Ranking minibinder variants against a DUF4180 protein

The target is a bacterial DUF4180 domain-containing protein.

Target sequence: MQVQVIGDHRVLVLPRTGPSLGASEANDLVGDAWGYDASVVAVPVERLDPAFFQLSSGVAGEITQKLVNYRLHLAVVGDVSEHVAASDALRAFVVESNRGRHVWFVADDDELTERLAG

Starting minibinder sequence: STEKLKKFIPVFKEAVSKMKKEKKAKGAIAIMNEQEVALRKVGEEFRKEVEEQGGASDEYLDELLPYKKEKNELYAELLRLYLKVKKAN

This is the structural model for those sequences.
């Protein structure tokens, strides 16, 4: 894991390889972010439990709510187009999340940088 | 146990105060480097406490929320001042 400074944020960048991240790992994410003094956790799409993209599972809601409670932002980094194409509910969630200030879905590191710098 | 972490707030306030007076890029960089050292010490203490209690419980995290909020505000101000000094040089 690495910390990057983008704008006025310290971003904890998770590696693309590693254990699957689901609801039961949410407190570990908070602990890691706080331990590195980060305000944003950047999670590559391939690190997320596939259940994250099945909204009825509750995984996305649980992870998001936990991070928000502890003053953290979640950035999901990567291509979610196949997930969005398969689910109208997920598409609406992505659109609404990107209009807000807590969870962002960005295609790559450049888009994350634009959002945080700007 | 959260008292050890909260004692760092004066250190972060001092960094902001020093940066307000700093006019040269070299001095501003030195203040940022000292801040990184302080943040690493806080992180080490936090991880030690989390390990000792077998994980970061909701109760422990809730107790630290006021500290985290204040530290985040101080860091954001420090960074803003740093970038201002860097631009002037």

Every structure and change in binding described here is a computational prediction rather than a measurement.

1. Problem: Y75K in the starting design: good idea or bad idea for binding? Solution: Bad idea; predicted binding drops. Tyr75, on the binder's third helix, rests against target Arg10. Lysine removes the ring and may bring like charges together, but the variant cannot be placed reliably on the target, so the cause is uncertain. The start remains the running best.

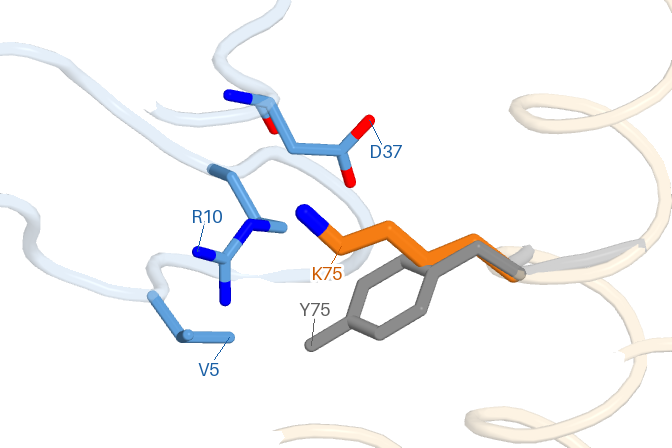
Y75K near target Val5, Arg10 and Asp37, with the old side chain gray, the new one orange and target residues blue. Throughout, dashed lines are the polar contacts of just the one model drawn; the text goes by what most predictions agree on, which may be fewer bonds.

2. Problem: Are E36L, L39N, R47Y and K69Y likely to make the binder stickier? Solution: No, it is predicted to be far less sticky. On the binder's second helix, Glu36 forms a salt bridge with target Arg10, Leu39 touches target Asp37, and Arg47 hydrogen-bonds to the backbone of target Gly35. Binder Lys69 has no steady partner. Leucine cannot keep the salt bridge, though no reliable complex emerges to show which change matters.

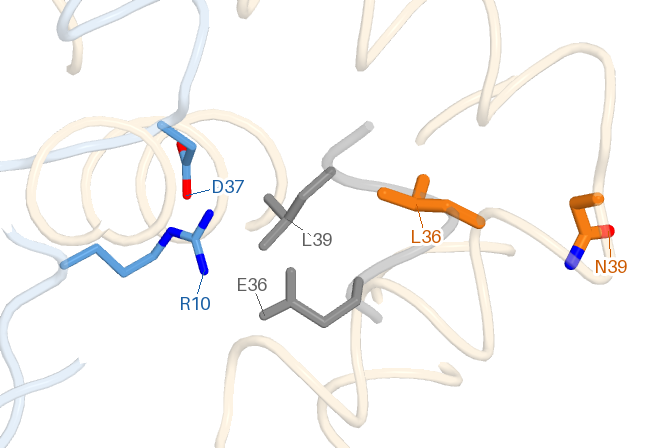
L39N and E36L beside target Arg10 and Asp37.

3. Problem: Are L39Y, L61W and L65W together expected to enhance or reduce affinity? Solution: They are expected to reduce it sharply. Leu61 and Leu65, on the binder's third helix, lie against target Trp34 and Tyr70, with Leu61 also reaching target Val30. Bulky rings here, and at binder position 39 by target Asp37, may crowd the interface, although the resulting arrangement is uncertain.

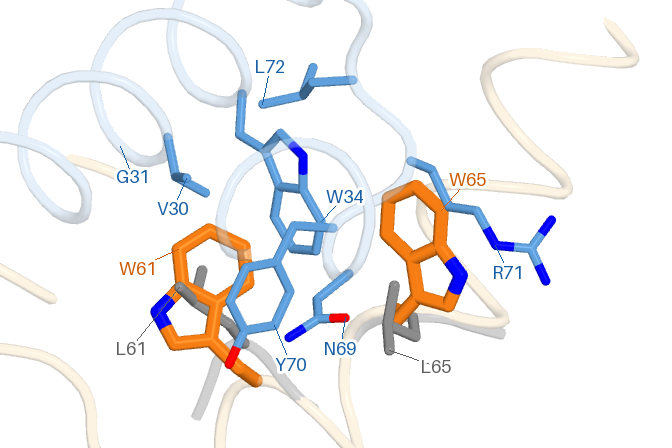
L61W and L65W near target Val30, Trp34 and Tyr70.

4. Problem: Do E36D, D58L, L64I and Y75W render the binder less effective? Solution: Yes, much less effective in the prediction, which finds no dependable fit. Binder Asp58 pairs with target Lys66 and hydrogen-bonds to target Asn27 and Tyr70, which a leucine side chain cannot do. The other mutations reshape contacts with target Arg10 and Trp34 and may share the blame.

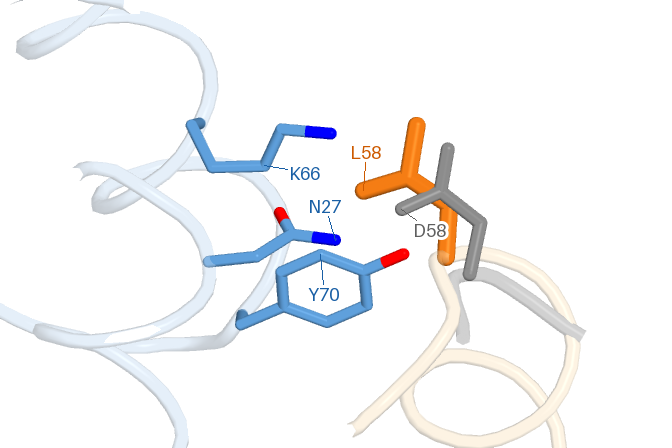
D58L among target Asn27, Lys66 and Tyr70.

5. Problem: What's the binding verdict on D58I, L61F, L65V and K71N? Solution: Unfavorable: far weaker predicted binding. The binder gives up the charges that pair Asp58 with target Lys66 and Lys71 with target Asp37, while the side chains over target Trp34 and Tyr70 change shape. Polar and nonpolar contacts may suffer together, but the new geometry is unresolved.

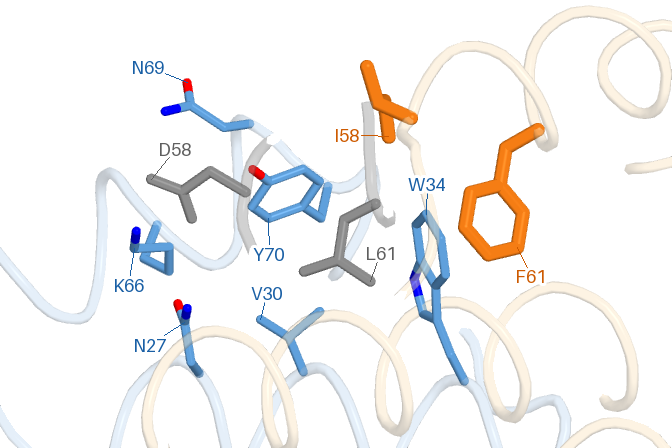
D58I and L61F near target Asn27, Trp34, Lys66 and Tyr70.

6. Problem: E36Y, L61W and Y75D: good idea or bad idea? Solution: Bad idea; computed binding drops steeply, with no well-defined complex. Target Arg10 loses its acidic partner at binder position 36 and the ring at 75, and the new aspartate does not rescue the variant. Tryptophan may again be too large for binder position 61.

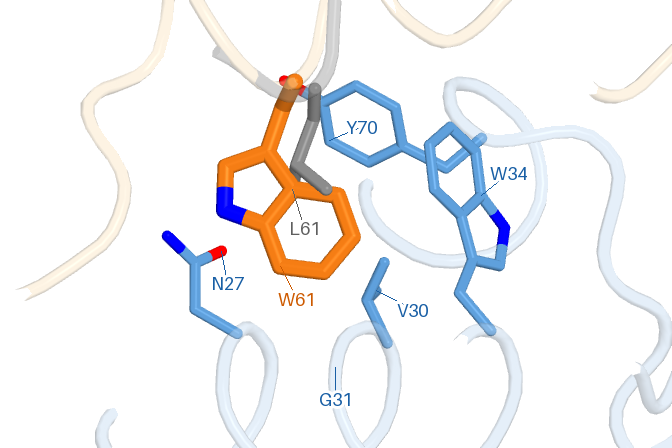
L61W beside target Val30, Trp34 and Tyr70.

7. Problem: Are D58H, D62L, L64Y and K69Q likely to make the binder stickier? Solution: Probably not; the prediction leans toward less sticky, with some doubt. Binder Asp58 and Asp62 hydrogen-bond to target Tyr70, and binder Leu64 leans on target Trp34. Removing the acids could loosen this end of the third helix, but the variant's placement is too uncertain to tell.

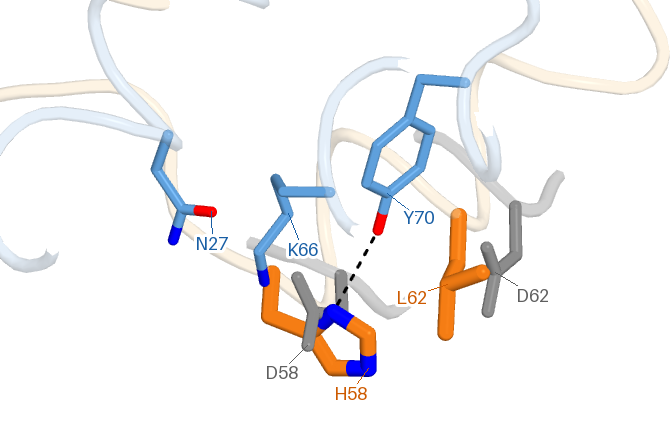
D58H and D62L near target Asn27, Lys66 and Tyr70.

8. Problem: Are L61R, D62G and K71R expected to be affinity-enhancing or affinity-reducing? Solution: Expected to be strongly reducing. No trustworthy complex results, but chemistry suggests reasons. Arginine at binder position 61 brings charge to the nonpolar patch of target Val30, Trp34 and Tyr70, while glycine removes a hydrogen-bonding side chain and tends to destabilize helices. The start is still the running best.

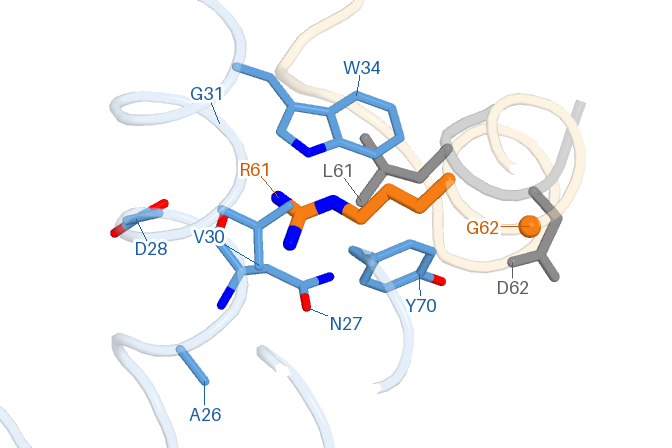
L61R and D62G near target Val30, Trp34 and Tyr70.

9. Problem: Does K71I render the binder less effective? Solution: No, it is predicted to bind far more effectively. Lys71, on the binder's third helix, forms a salt bridge with target Asp37, which isoleucine only grazes. Elsewhere, binder Leu5, Phe12 and Arg47 gain packing against target Trp34, Asp37 and Gly35, respectively. The local contacts do not explain the gain, which may reflect a shift in how the binder sits. This variant becomes the running best.

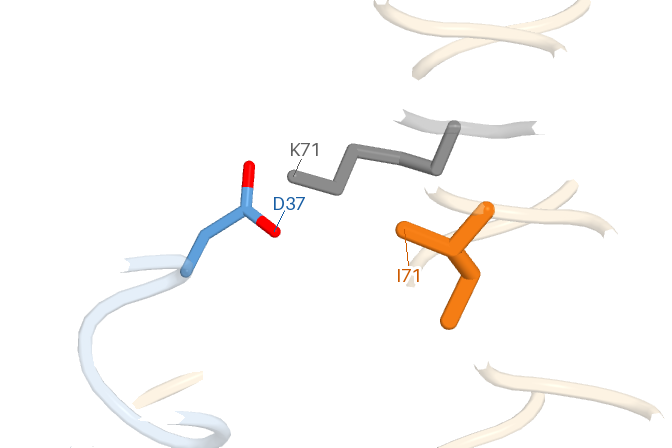
K71I beside target Asp37.

10. Problem: What's the binding verdict on Y75K, L83K and K87A? Solution: Unfavorable: much weaker modelled binding. Binder Lys75 gains a salt bridge to target Asp37, binder Lys83 brushes target Asp8, and position 87 stays unengaged. However, the new packing by binder Leu5 and Phe12 disappears, as does the bridge from binder Glu36 to target Arg10. Those losses may outweigh the gain.

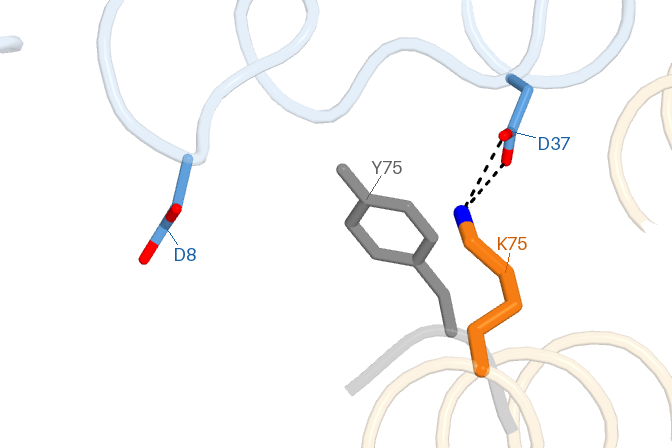
Y75K near target Asp8 and Asp37.

11. Problem: G43L, L65F, L81E and A88S: good idea or bad idea? Solution: Bad idea; predicted affinity falls. Binder Leu43 settles against target Gly35 and Asp37, and binder Phe65 extends to target Arg71, while positions 81 and 88 make no lasting contact. Yet binder Leu5, Phe12 and Glu36 again lose their contacts, suggesting that added bulk disturbs the fit elsewhere.

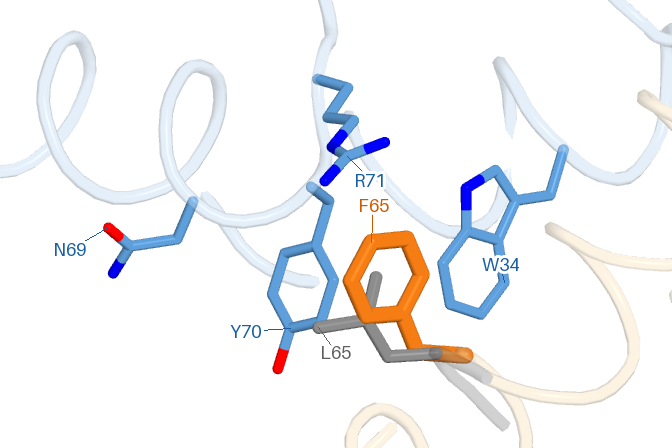
L65F beside target Trp34, Tyr70 and Arg71.

12. Problem: Are I71K, N72D and Y75K likely to make the binder stickier? Solution: Yes, it is predicted to be stickier. Binder Asp72 forms a salt bridge with target Arg71, which asparagine hardly reaches. Binder Lys71 and Lys75 bridge to target Asp37 as binder Lys68 lets go of it, although Lys75 also nears the like charge of target Arg10. Since Y75K alone hurts and I71K undoes a helpful mutation, Asp72 or the combined charge pattern may be responsible, but neither is isolated. All three mutations enter the running best.

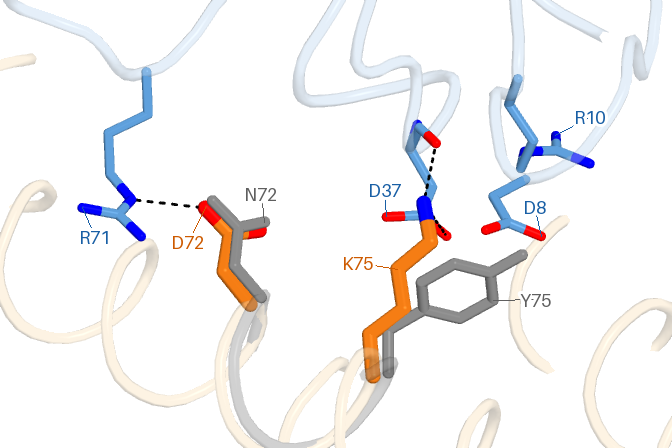
Y75K and N72D among target Arg10, Asp37 and Arg71.

13. Problem: Are R47Y, A56Y and D58V expected to enhance or reduce affinity? Solution: Expected to reduce it greatly. Binder Tyr47 and Tyr56, the latter in a loop, hydrogen-bond to target Asp32. But valine forfeits the links from binder Asp58 to target Asn27 and Lys66, and binder Phe46 slips off target Gly31 and Trp34. The new contacts appear to be poor compensation.

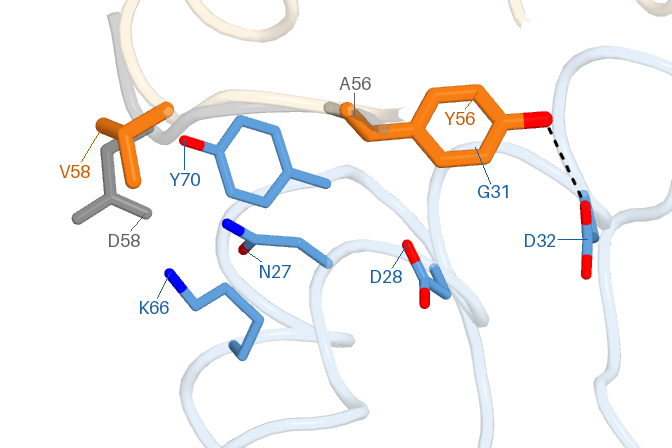
A56Y and D58V near target Asn27, Asp32 and Lys66.

14. Problem: Do D58Y, L61W, L65Y and L79N render the binder less effective? Solution: Yes, far less effective as modelled, with no settled binding position. The binder loses the acid facing target Lys66, leucines fitted to target Trp34 and Tyr70, and the leucine touching target Asp8. Lost charge pairing and crowding by large rings are plausible causes.

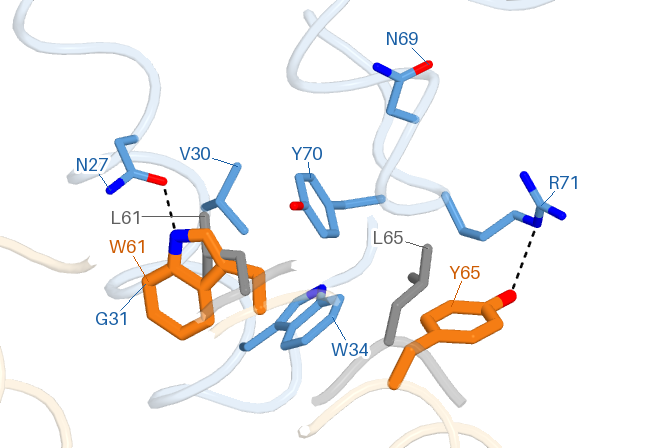
L61W and L65Y near target Trp34, Tyr70 and Arg71.

15. Problem: What's the binding verdict on D62P? Solution: Unfavorable: far weaker predicted binding. Binder Asp62 nestles against target Tyr70 and hydrogen-bonds to it, whereas proline scarcely meets it. Hydrogen bonds from binder Arg47 to target Gly35 and from binder Ala56 to target Asn27 also vanish. Proline lacks the backbone NH that a helix relies on, so distortion may spread the damage.

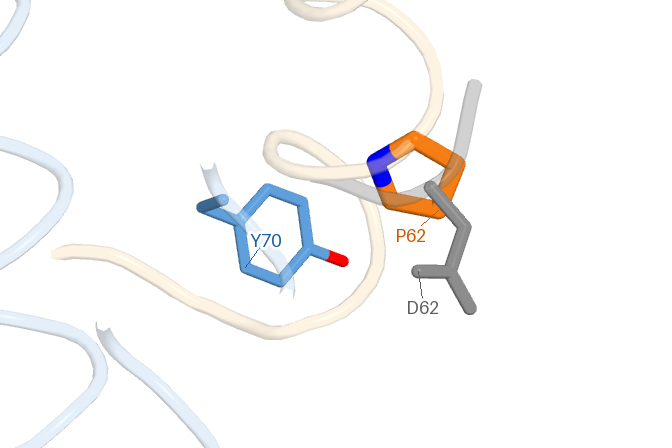
D62P beside target Tyr70.

16. Problem: G43S, F46W, K69A and K71Q: good idea or bad idea? Solution: Bad idea; computed binding drops sharply. Binder Ser43 and Trp46 hydrogen-bond to the target backbone at Gly35 and Gly31, respectively. However, position 46 no longer touches target Trp34, binder Arg47 loses its bond to Gly35, and binder Gln71 offers target Asp37 a hydrogen bond instead of a salt bridge. The new bonds may not repay the lost aromatic packing.

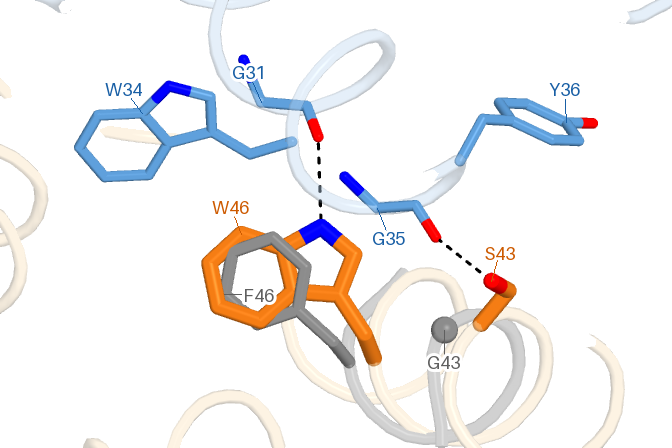
F46W and G43S near target Gly31, Trp34 and Gly35.

17. Problem: Are L5F, F12L, R40Q and L83K likely to make the binder stickier? Solution: Yes, stickier according to the prediction. Phe5, on the binder's first helix, keeps leucine's contact with target Trp34 while offering an aromatic ring, and binder Lys83 gains a salt bridge to target Asp8. Binder Leu12 and Gln40 have no steady target partners. The ring and the charge pair may each help, though their effects cannot be separated. All four mutations join the running best.

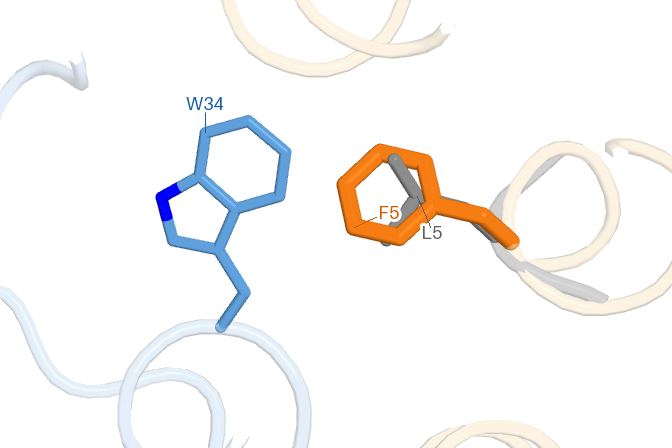
L5F beside target Trp34.

18. Problem: Are F5L, L61K, K71E and L79M expected to enhance or reduce affinity? Solution: Expected to reduce it heavily. Binder Glu71 puts negative charge beside target Asp37, presumably turning attraction into repulsion. Binder Lys61 hydrogen-bonds to target Asn27 but brings charge near the nonpolar patch, and binder Ala56 and Asp58 lose their own bonds to Asn27. The ring at binder position 5 is gone, and Met79 leaves target Asp8.

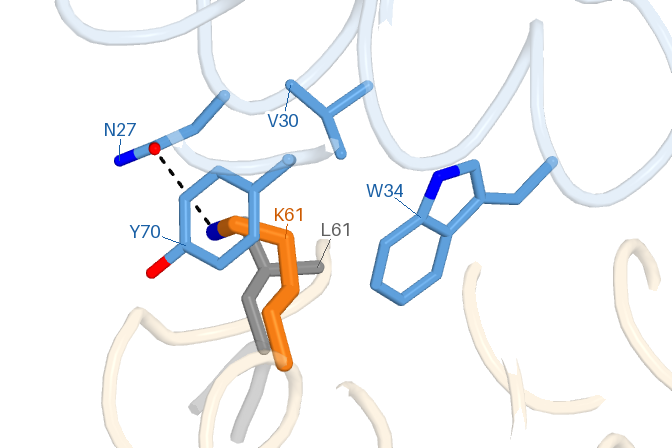
L61K among target Asn27, Val30, Trp34 and Tyr70.

19. Problem: Do R47D, L61D, D62R and L64N render the binder less effective? Solution: Yes, predicted binding is far weaker, and the complex is poorly defined. Polar side chains replace the binder's Leu61 and Leu64 against target Trp34, probably spoiling hydrophobic packing. Charges also reverse at binder position 47, by target Tyr36, and position 62, by target Tyr70. The running best stands.

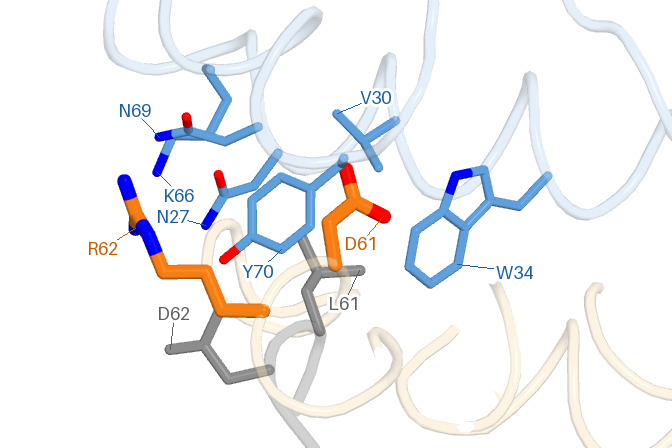
L61D and D62R near target Trp34, Lys66 and Tyr70.

The best design overall is variant 17, predicted to bind far better than the start, with a confidently modelled interface. It carries L5F, F12L, R40Q, N72D, Y75K and L83K, with position 71 back at its original lysine.

Final sequence: STEKFKKFIPVLKEAVSKMKKEKKAKGAIAIMNEQEVALQKVGEEFRKEVEEQGGASDEYLDELLPYKKEKDELKAELLRLYKKVKKAN

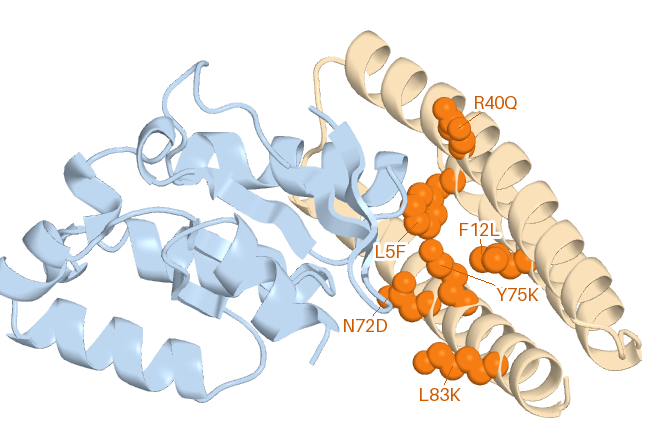
The final complex, with the target pale blue, the binder pale orange and side chains that differ from the start as orange spheres.

The predictions favor a binder that covers target Trp34 and nearby Val30 and Tyr70 with well-fitted nonpolar side chains: leucines at binder positions 61, 64 and 65, and phenylalanines at 5 and 46. Beside this patch they favor polar partners, with binder Asp58 for target Asn27 and Lys66, binder Asp62 for target Tyr70, and binder Arg47 for target Gly35 and Tyr36.

Farther along the third helix, they favor a combination of complementary charges: binder Asp72 for target Arg71, binder Lys71 and Lys75 for target Asp37, and binder Lys83 for target Asp8. These depend on context, since isoleucine also does well at 71, and Lys75 and Lys83 appear in losing variants too.

The predictions argue against proline at binder position 62 and, on evidence from combined mutations only, against replacing Asp58, putting large rings at 61 or 65, placing charge at 61, or facing target Asp37 with an acid. They also tend to disfavor new contacts that come at the expense of packing around target Trp34.